# Side-chain replacements in a nanobody against a Geobacter thioesterase

Target, a Geobacter thioesterase: MNDLFGHIVYSYTRADAINDGVLIDLSERYPEQCGMYRFPVGCTAAVWSLIEHGVAADTGATPAGIVWDILYMSQNYMVARPDEQTVFFDVIIPDARRSKVHRLKAVCHPGDKMEPVITVMLPEED

Starting nanobody (numbered sequentially): QVQLVESGGGLVQPRGSLRLSCAASGFTISNNYMSWYRQAPGKEREMVSTIGPSGSSTNYSDSVKGRFTISRDNAKNTVYLHMNSLKPEDTAVYYCNAFRMLNGPWGQGTQVTVSS

Computed backbone of the complex, before any changes:
């Protein structure tokens, strides 16, 4: 869809969301970790905030390490439900006083070119 | 156990129309994005159209936009592709599929042949 004022209803795209920081392109930033999935992977700003807080709370934590933990746990929970569009899972992320268990979801859905993409988000997000 | 069965293909003349059906079993499509793909001999499978769970979010490849319409009937656990103004380049085996975290099973597909 071309962005022509006055002629086309503007659609907000995944590319726009990544450019605005509403989504983070994990496959671009962490290709080794995201290689466990065959589809491009991103996360919401809320999930990215959890990652950043974890890194800030633990001098031994890295963004790549927490991304790996998130994706690894998502795959572990899929064993029971391999045919699902959505997986809910728990992951431990460092926090200021103690590491916390977070419940997240990963969803496979169409990207901007209808290709399968995966987005990691909080359970209440959509 | 999960199955997708495509039907409705056939031989049709250019500018003709067909309606394809995709009956799902082993899971309920009502919470899933669904899709149609096609594959011509010697070519890679390509995405044709997608439809969201409620039926209100649809998208189409540029090659079929304006000619094909995707729809769903969640009560019948079925997805449709209405194809109008068919062209020889639409000749392919058509498959439906669901968006899943891991690769899921594909159906046998349904052959659409647009003859000159």
């Amino acid at each position: 869809m071309n962005d022509l004022f006055g002629h086309i209803v503007y659609s907000y795209t995944r590319a726009d969301a990544i450019n605005d920081g509403v989504l983070i392109d994990l496959s671009e930033r962490y290709p080794e970790q995201c290689g466990m999935y065959r589809f491009p992977v991103g996360c919401t700003a809320a999930v990215w905030s959890l990652i950043e807080h974890g890194v800030a709370a633990d001098t031994g934590a890295t963004p790549a390490g927490i991304v790996w933990d998130i994706l690894y746990m998502s795959q572990n929970y899929m064993v029971a439900r391999p045919d699902e569009q959505t997986v809910f899972f728990d992951v431990i992320i460092p926090d200021a006083r103690r590491s916390k268990v977070h419940r997240l979801k990963a969803v496979c859905h169409p990207g901007d070119k209808m290709e399968p993409v995966i987005t990691v988000m909080l359970p209440e997000e959509d | 156990q999960v199955q997708l069965v495509e039907s409705g293909g056939g031989l049709v003349q250019p500018r003709g129309s067909l309606r394809l059906s995709c009956a799902a079993s082993g899971f309920t499509i009502s919470n899933n994005y669904m899709s149609w793909y096609r594959q011509a001999p010697g070519k890679e499978r390509e995405m044709v159209s997608t439809i969201g769970p409620s039926g209100s979010s649809t998208n189409y490849s540029d090659s079929v936009k304006g000619r094909f319409t995707i729809s769903r009937d969640n009560a019948k656990n079925t997805v449709y592709l209405h194809m109008n103004s068919l062209k020889p380049e639409d000749t392919a085996v058509y498959y439906c599929n669901a968006f899943r975290m891991l690769n899921g099973p594909w159906g046998q597909g349904t052959q659409v042949t647009v003859s000159s």

All structures and binding outcomes here are computed predictions, with no affinity measurements behind them.

## Isoleucine in place of Phe99, methionine in place of Leu102

In the binder's CDR3, Phe99 lay against target Cys108, His109, Pro110 and Pro116, and Leu102 against Met78. Predicted binding was, in short, far worse. No reliable pose emerged, and neither replacement could be blamed alone.

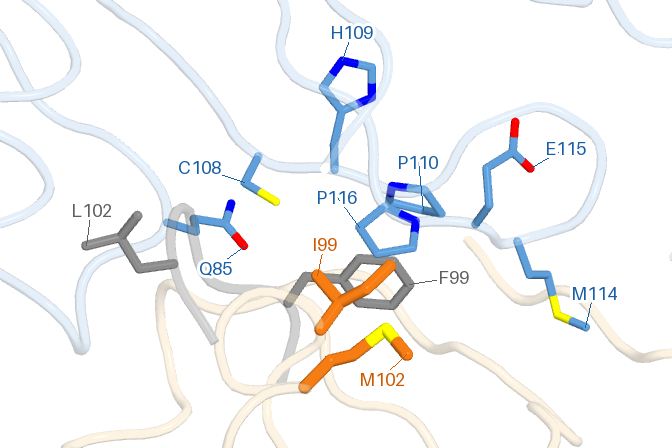
Ile99 and Met102 are shown with target Cys108, His109, Pro110 and Pro116, with old side chains gray, new ones orange and target residues blue. Throughout, dashed lines are the polar contacts of just the one model drawn; the text follows the consensus of the predictions, so the two can differ.

## Phenylalanine in place of Tyr33

Tyr33 in CDR1 touched target His109 and Pro110 and formed a backbone hydrogen bond to Gln85. The variant was expected to bind more strongly and became the baseline. Phe33 kept those contacts, suggesting that the hydroxyl was dispensable, though the contacts did not explain the gain.

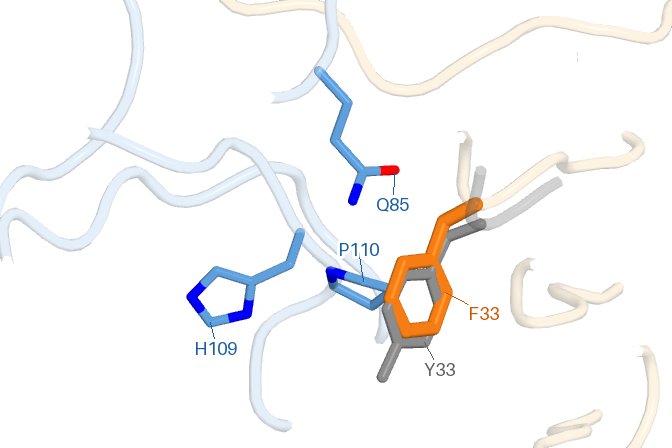
Phenylalanine in place of Tyr33, with target Gln85, His109 and Pro110.

## Glutamate in place of Asn103

Asn103 in CDR3 only grazed target Arg38 and Phe39. The replacement seemed to help predicted binding and was carried forward. Glu103 formed a salt bridge with Arg38, so charge complementarity probably supplied the gain.

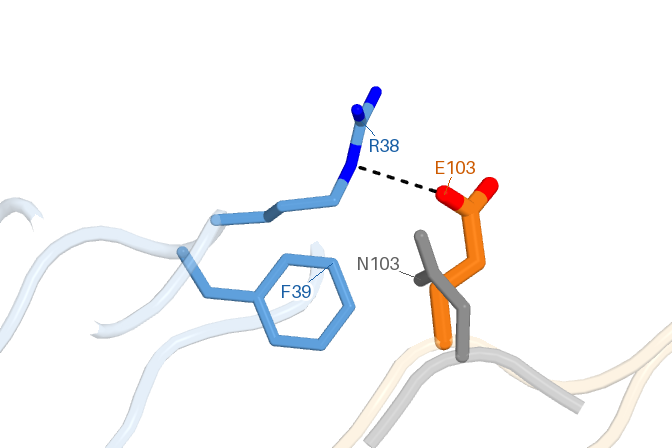
Glutamate in place of Asn103, with target Arg38 and Phe39.

## Valine in place of Asn32, tyrosine in place of Leu102

Asn32 in CDR1 hydrogen-bonded to the backbone of target Asp83, while Leu102 touched Tyr37 and Met78. The computed verdict was much poorer binding, so the baseline stood. Val32 met Gln85 through packing and a backbone hydrogen bond, and Tyr102 exchanged Tyr37 for Pro82. Losing the Asp83 bond or adding bulk at 102 may have been responsible.

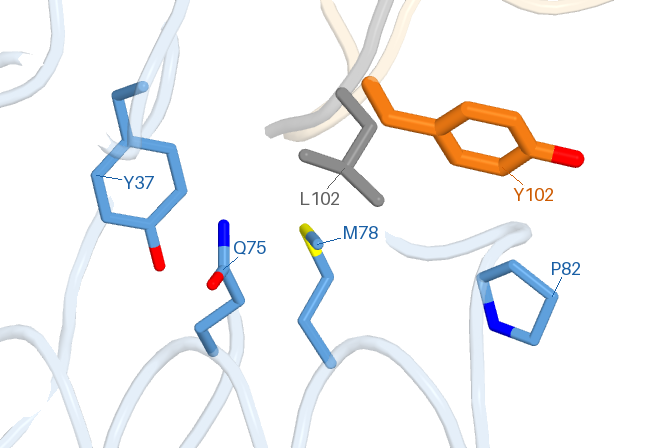
Tyrosine in place of Leu102, with target Tyr37, Gln75, Met78 and Pro82.

## Glutamine in place of Asn31, glycine in place of Phe33

In CDR1, Asn31 brushed target Gln85, and Phe33 made its backbone bond to Gln85 and rested on Pro110. The prediction, put briefly, was far worse. The variant had no dependable pose. Glycine plausibly removed ring packing and loosened the loop, although Gln31 may have contributed.

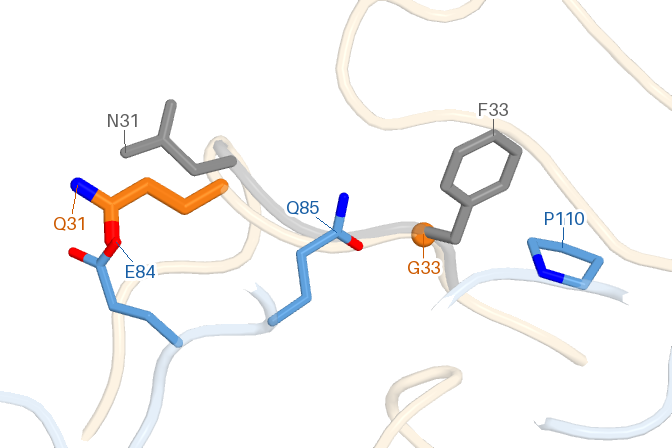
Gly33 and Gln31 are overlaid on the earlier pose, with target Glu84, Gln85 and Pro110.

## Valine in place of both Phe33 and Glu103

Phe33 engaged target Gln85 and Pro110, and Glu103 paired with Arg38. The variant was predicted to bind much more weakly than the baseline. The pose shifted: Val33 had no lasting contact, and Val103 lay against target Tyr37, Gln75 and Val79. Binder Asn97 and Gly104 now hydrogen-bonded to Arg38, but Thr50 and Asn59 left target Met114. The new contacts apparently could not offset losing the ring and salt bridge together.

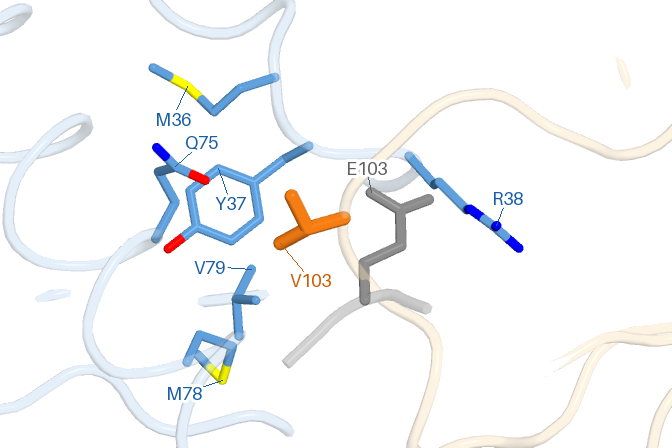
Valine in place of Glu103, with the old binder overlaid on the new pose near target Tyr37, Arg38, Gln75 and Val79.

## Methionine in place of Phe99

The Phe99 ring contacted target Cys108, His109, Pro110 and Pro116. This replacement appeared to hurt modelled binding severely and was dropped. Met99 lost Cys108 while keeping the others, suggesting that a flexible chain filled the site less well than a flat ring.

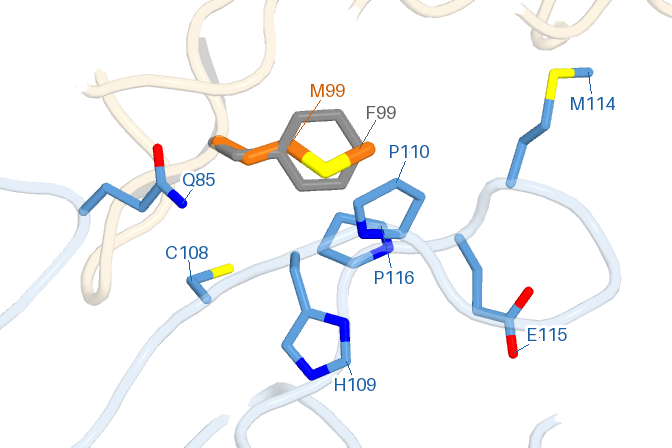
Methionine in place of Phe99, with target Cys108, His109, Pro110 and Pro116.

## Methionine in place of both Arg100 and Leu102

In CDR3, Arg100 leaned on target Asp83, and Leu102 on Tyr37 and Met78. Predicted binding held about steady, and the baseline was retained. Met100 still touched Asp83, while Met102 traded Tyr37 for Pro82. Arg100 had formed no salt bridge, which may explain why its charge seemed expendable. The tolerance of Met102 here also pointed to Ile99 as the likelier problem in the first variant.

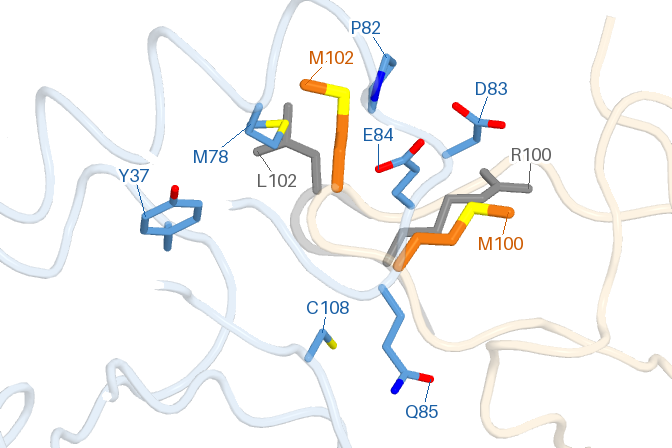
Methionine in place of Arg100 and Leu102, with target Tyr37, Met78, Pro82 and Asp83.

## Leucine in place of Phe99

Phe99 sat against target Cys108, His109, Pro110 and Pro116. The computed result could be summed up as far worse. Like methionine, Leu99 failed to reach Cys108, so hydrophobicity alone was probably insufficient.

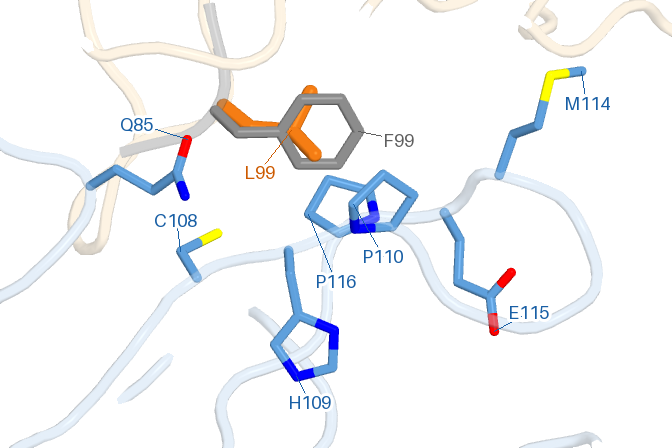
Leucine in place of Phe99, with target Cys108, His109, Pro110 and Pro116.

## Arginine in place of Asn32, leucine in place of Met101

Asn32 bonded to the backbone of target Asp83, and Met101 in CDR3 occupied a largely hydrophobic pocket of Tyr37, Met78, Val87, Ala106, Val107, Cys108 and Ile118. Stronger binding was predicted, and both replacements entered the baseline.

Arg32 kept the Asp83 bond, added a salt bridge to Glu84 and touched Gln85. Leu101 stayed in the pocket, giving up Tyr37 but gaining Gln85, Thr86 and a backbone-to-backbone hydrogen bond with Glu84. Binder Asn31 also gained a backbone bond to Gln85. Charge pairing, pocket fit or both could have produced the improvement.

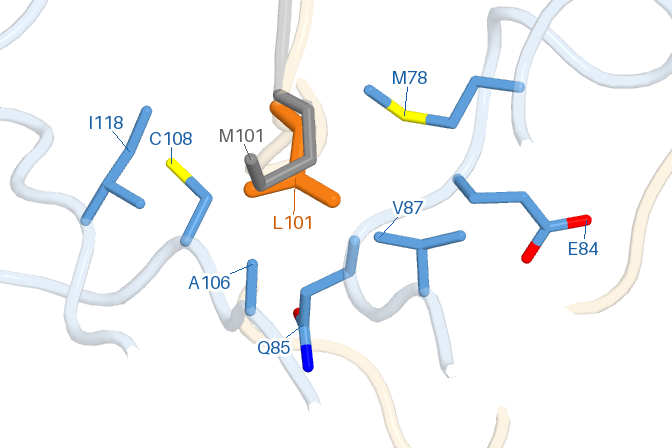
Leucine in place of Met101, with target Met78, Glu84, Val87, Ala106, Cys108 and Ile118.

## Methionine in place of Phe99, alongside Arg32 and Leu101

Phe99 still contacted target Cys108, His109, Pro110 and Pro116. The replacement seemed to weaken predicted binding and was not kept. Met99 lost Cys108 and Pro116, and binder Asn31 lost its bond to Gln85, again suggesting a poorer fit without the ring.

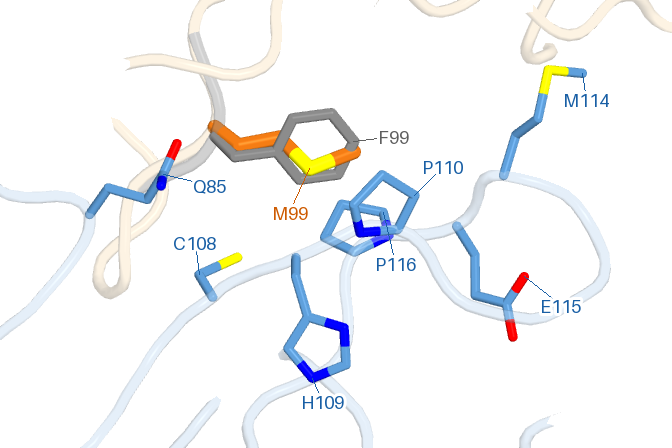
Methionine in place of Phe99, with target Cys108, His109, Pro110 and Pro116.

## Tryptophan in place of Phe99

The baseline phenyl ring lay among the same target cysteine, histidine and prolines. The verdict on modelled binding was a steep decline. No credible pose was obtained. The larger indole may not have fitted, implying that size mattered as well as aromaticity.

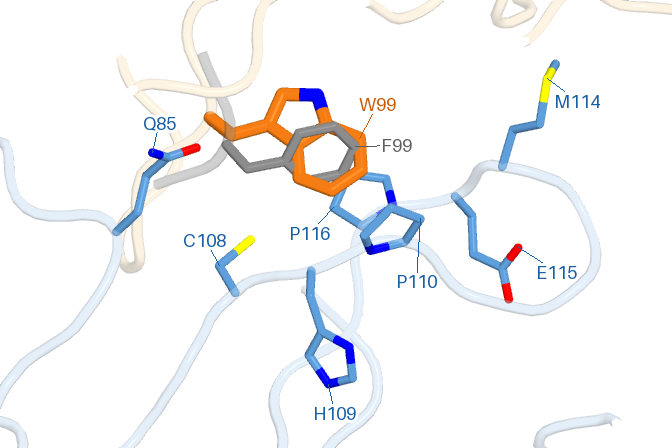
Tryptophan in place of Phe99, with target Cys108, His109, Pro110 and Pro116.

## Tyrosine in place of Arg32

Arg32 bonded to the target's Asp83 backbone, paired with Glu84 and touched Gln85. Predicted binding was, simply put, far worse. The variant found no trustworthy pose. A rigid, neutral ring probably could not reproduce the backbone bond shared by asparagine and arginine, and it offered no salt bridge.

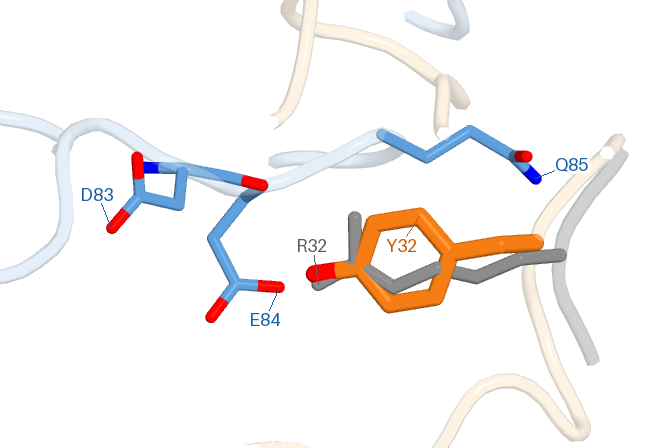
Tyrosine in place of Arg32, overlaid on the earlier pose with target Asp83, Glu84 and Gln85.

## Histidine in place of Asn59

Asn59 in CDR2 rested against target Met114. The variant was expected to bind more weakly than the baseline. His59 kept that contact, but binder Thr50 left target Pro110, and Arg32 switched its salt bridge from Glu84 to Asp83. The bulkier side chain may have nudged the interface out of alignment.

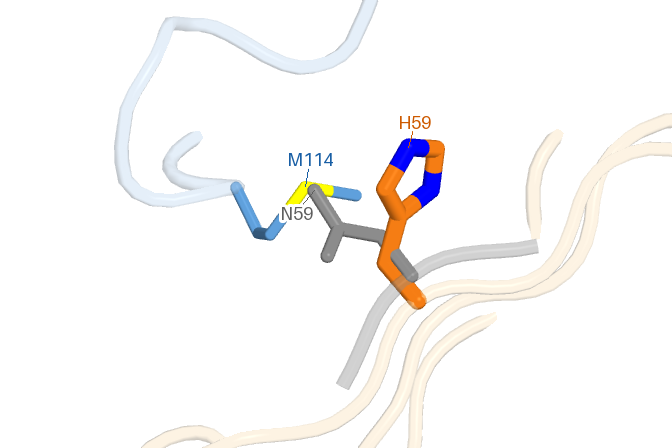
Histidine in place of Asn59, with target Met114.

## Arginine in place of Glu103

Glu103 lay alongside target Arg38 and formed a salt bridge with it. The charge reversal appeared to hurt predicted binding greatly, leaving the baseline unchanged. Arg103 touched Pro82 instead, probably repelled by Arg38. Binder residues 33, 98 and 99 gained contacts with Gln85, but Asn31 lost its bond there and Leu102 left target Tyr37.

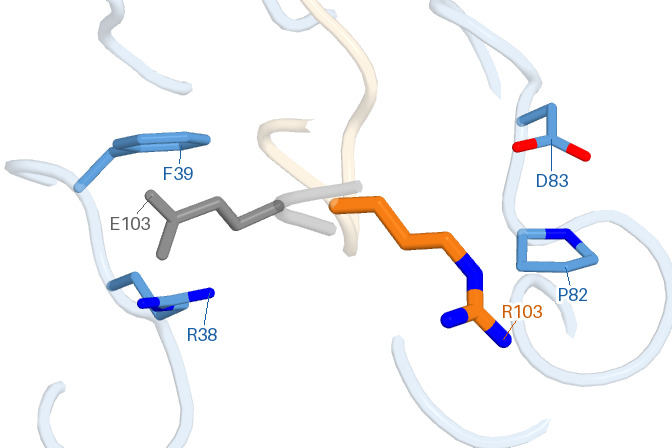
Arginine in place of Glu103, with target Arg38, Phe39, Pro82 and Asp83.

## Final design and target preferences

The best design carried Arg32, Phe33, Leu101 and Glu103. Its modelled interface was confident, and it was predicted to bind far better than the starting nanobody.

Final sequence: QVQLVESGGGLVQPRGSLRLSCAASGFTISNRFMSWYRQAPGKEREMVSTIGPSGSSTNYSDSVKGRFTISRDNAKNTVYLHMNSLKPEDTAVYYCNAFRLLEGPWGQGTQVTVSS

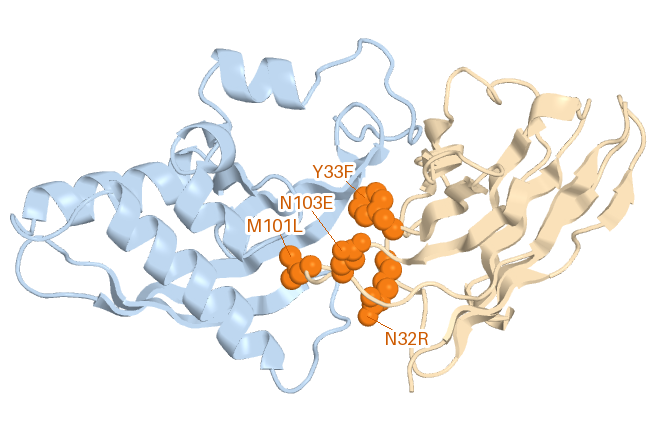
The final complex is shown with the target pale blue, the binder pale orange and the side chains that differ from the start as orange spheres.

The predictions favored a hydrophobic CDR3 core: phenylalanine at binder position 99 against target Cys108, His109, Pro110 and Pro116, and leucine at 101 in the pocket around Met78, Val87 and Ile118. Phenylalanine at 33 covered target His109 and Pro110, while binder Met47, Thr50 and Asn59 met Met114. Around this core, the models favored complementary charges, with glutamate at 103 facing target Arg38 and arginine at 32 facing Asp83 and Glu84, although Arg32 was only introduced together with Leu101. Positions 100 and 102 jointly tolerated methionine.

The predictions argued against aliphatic side chains or tryptophan at 99, tyrosine at 32, histidine at 59 and positive charge at 103. Small residues at 33 also looked unfavorable, though they were tested only in combination.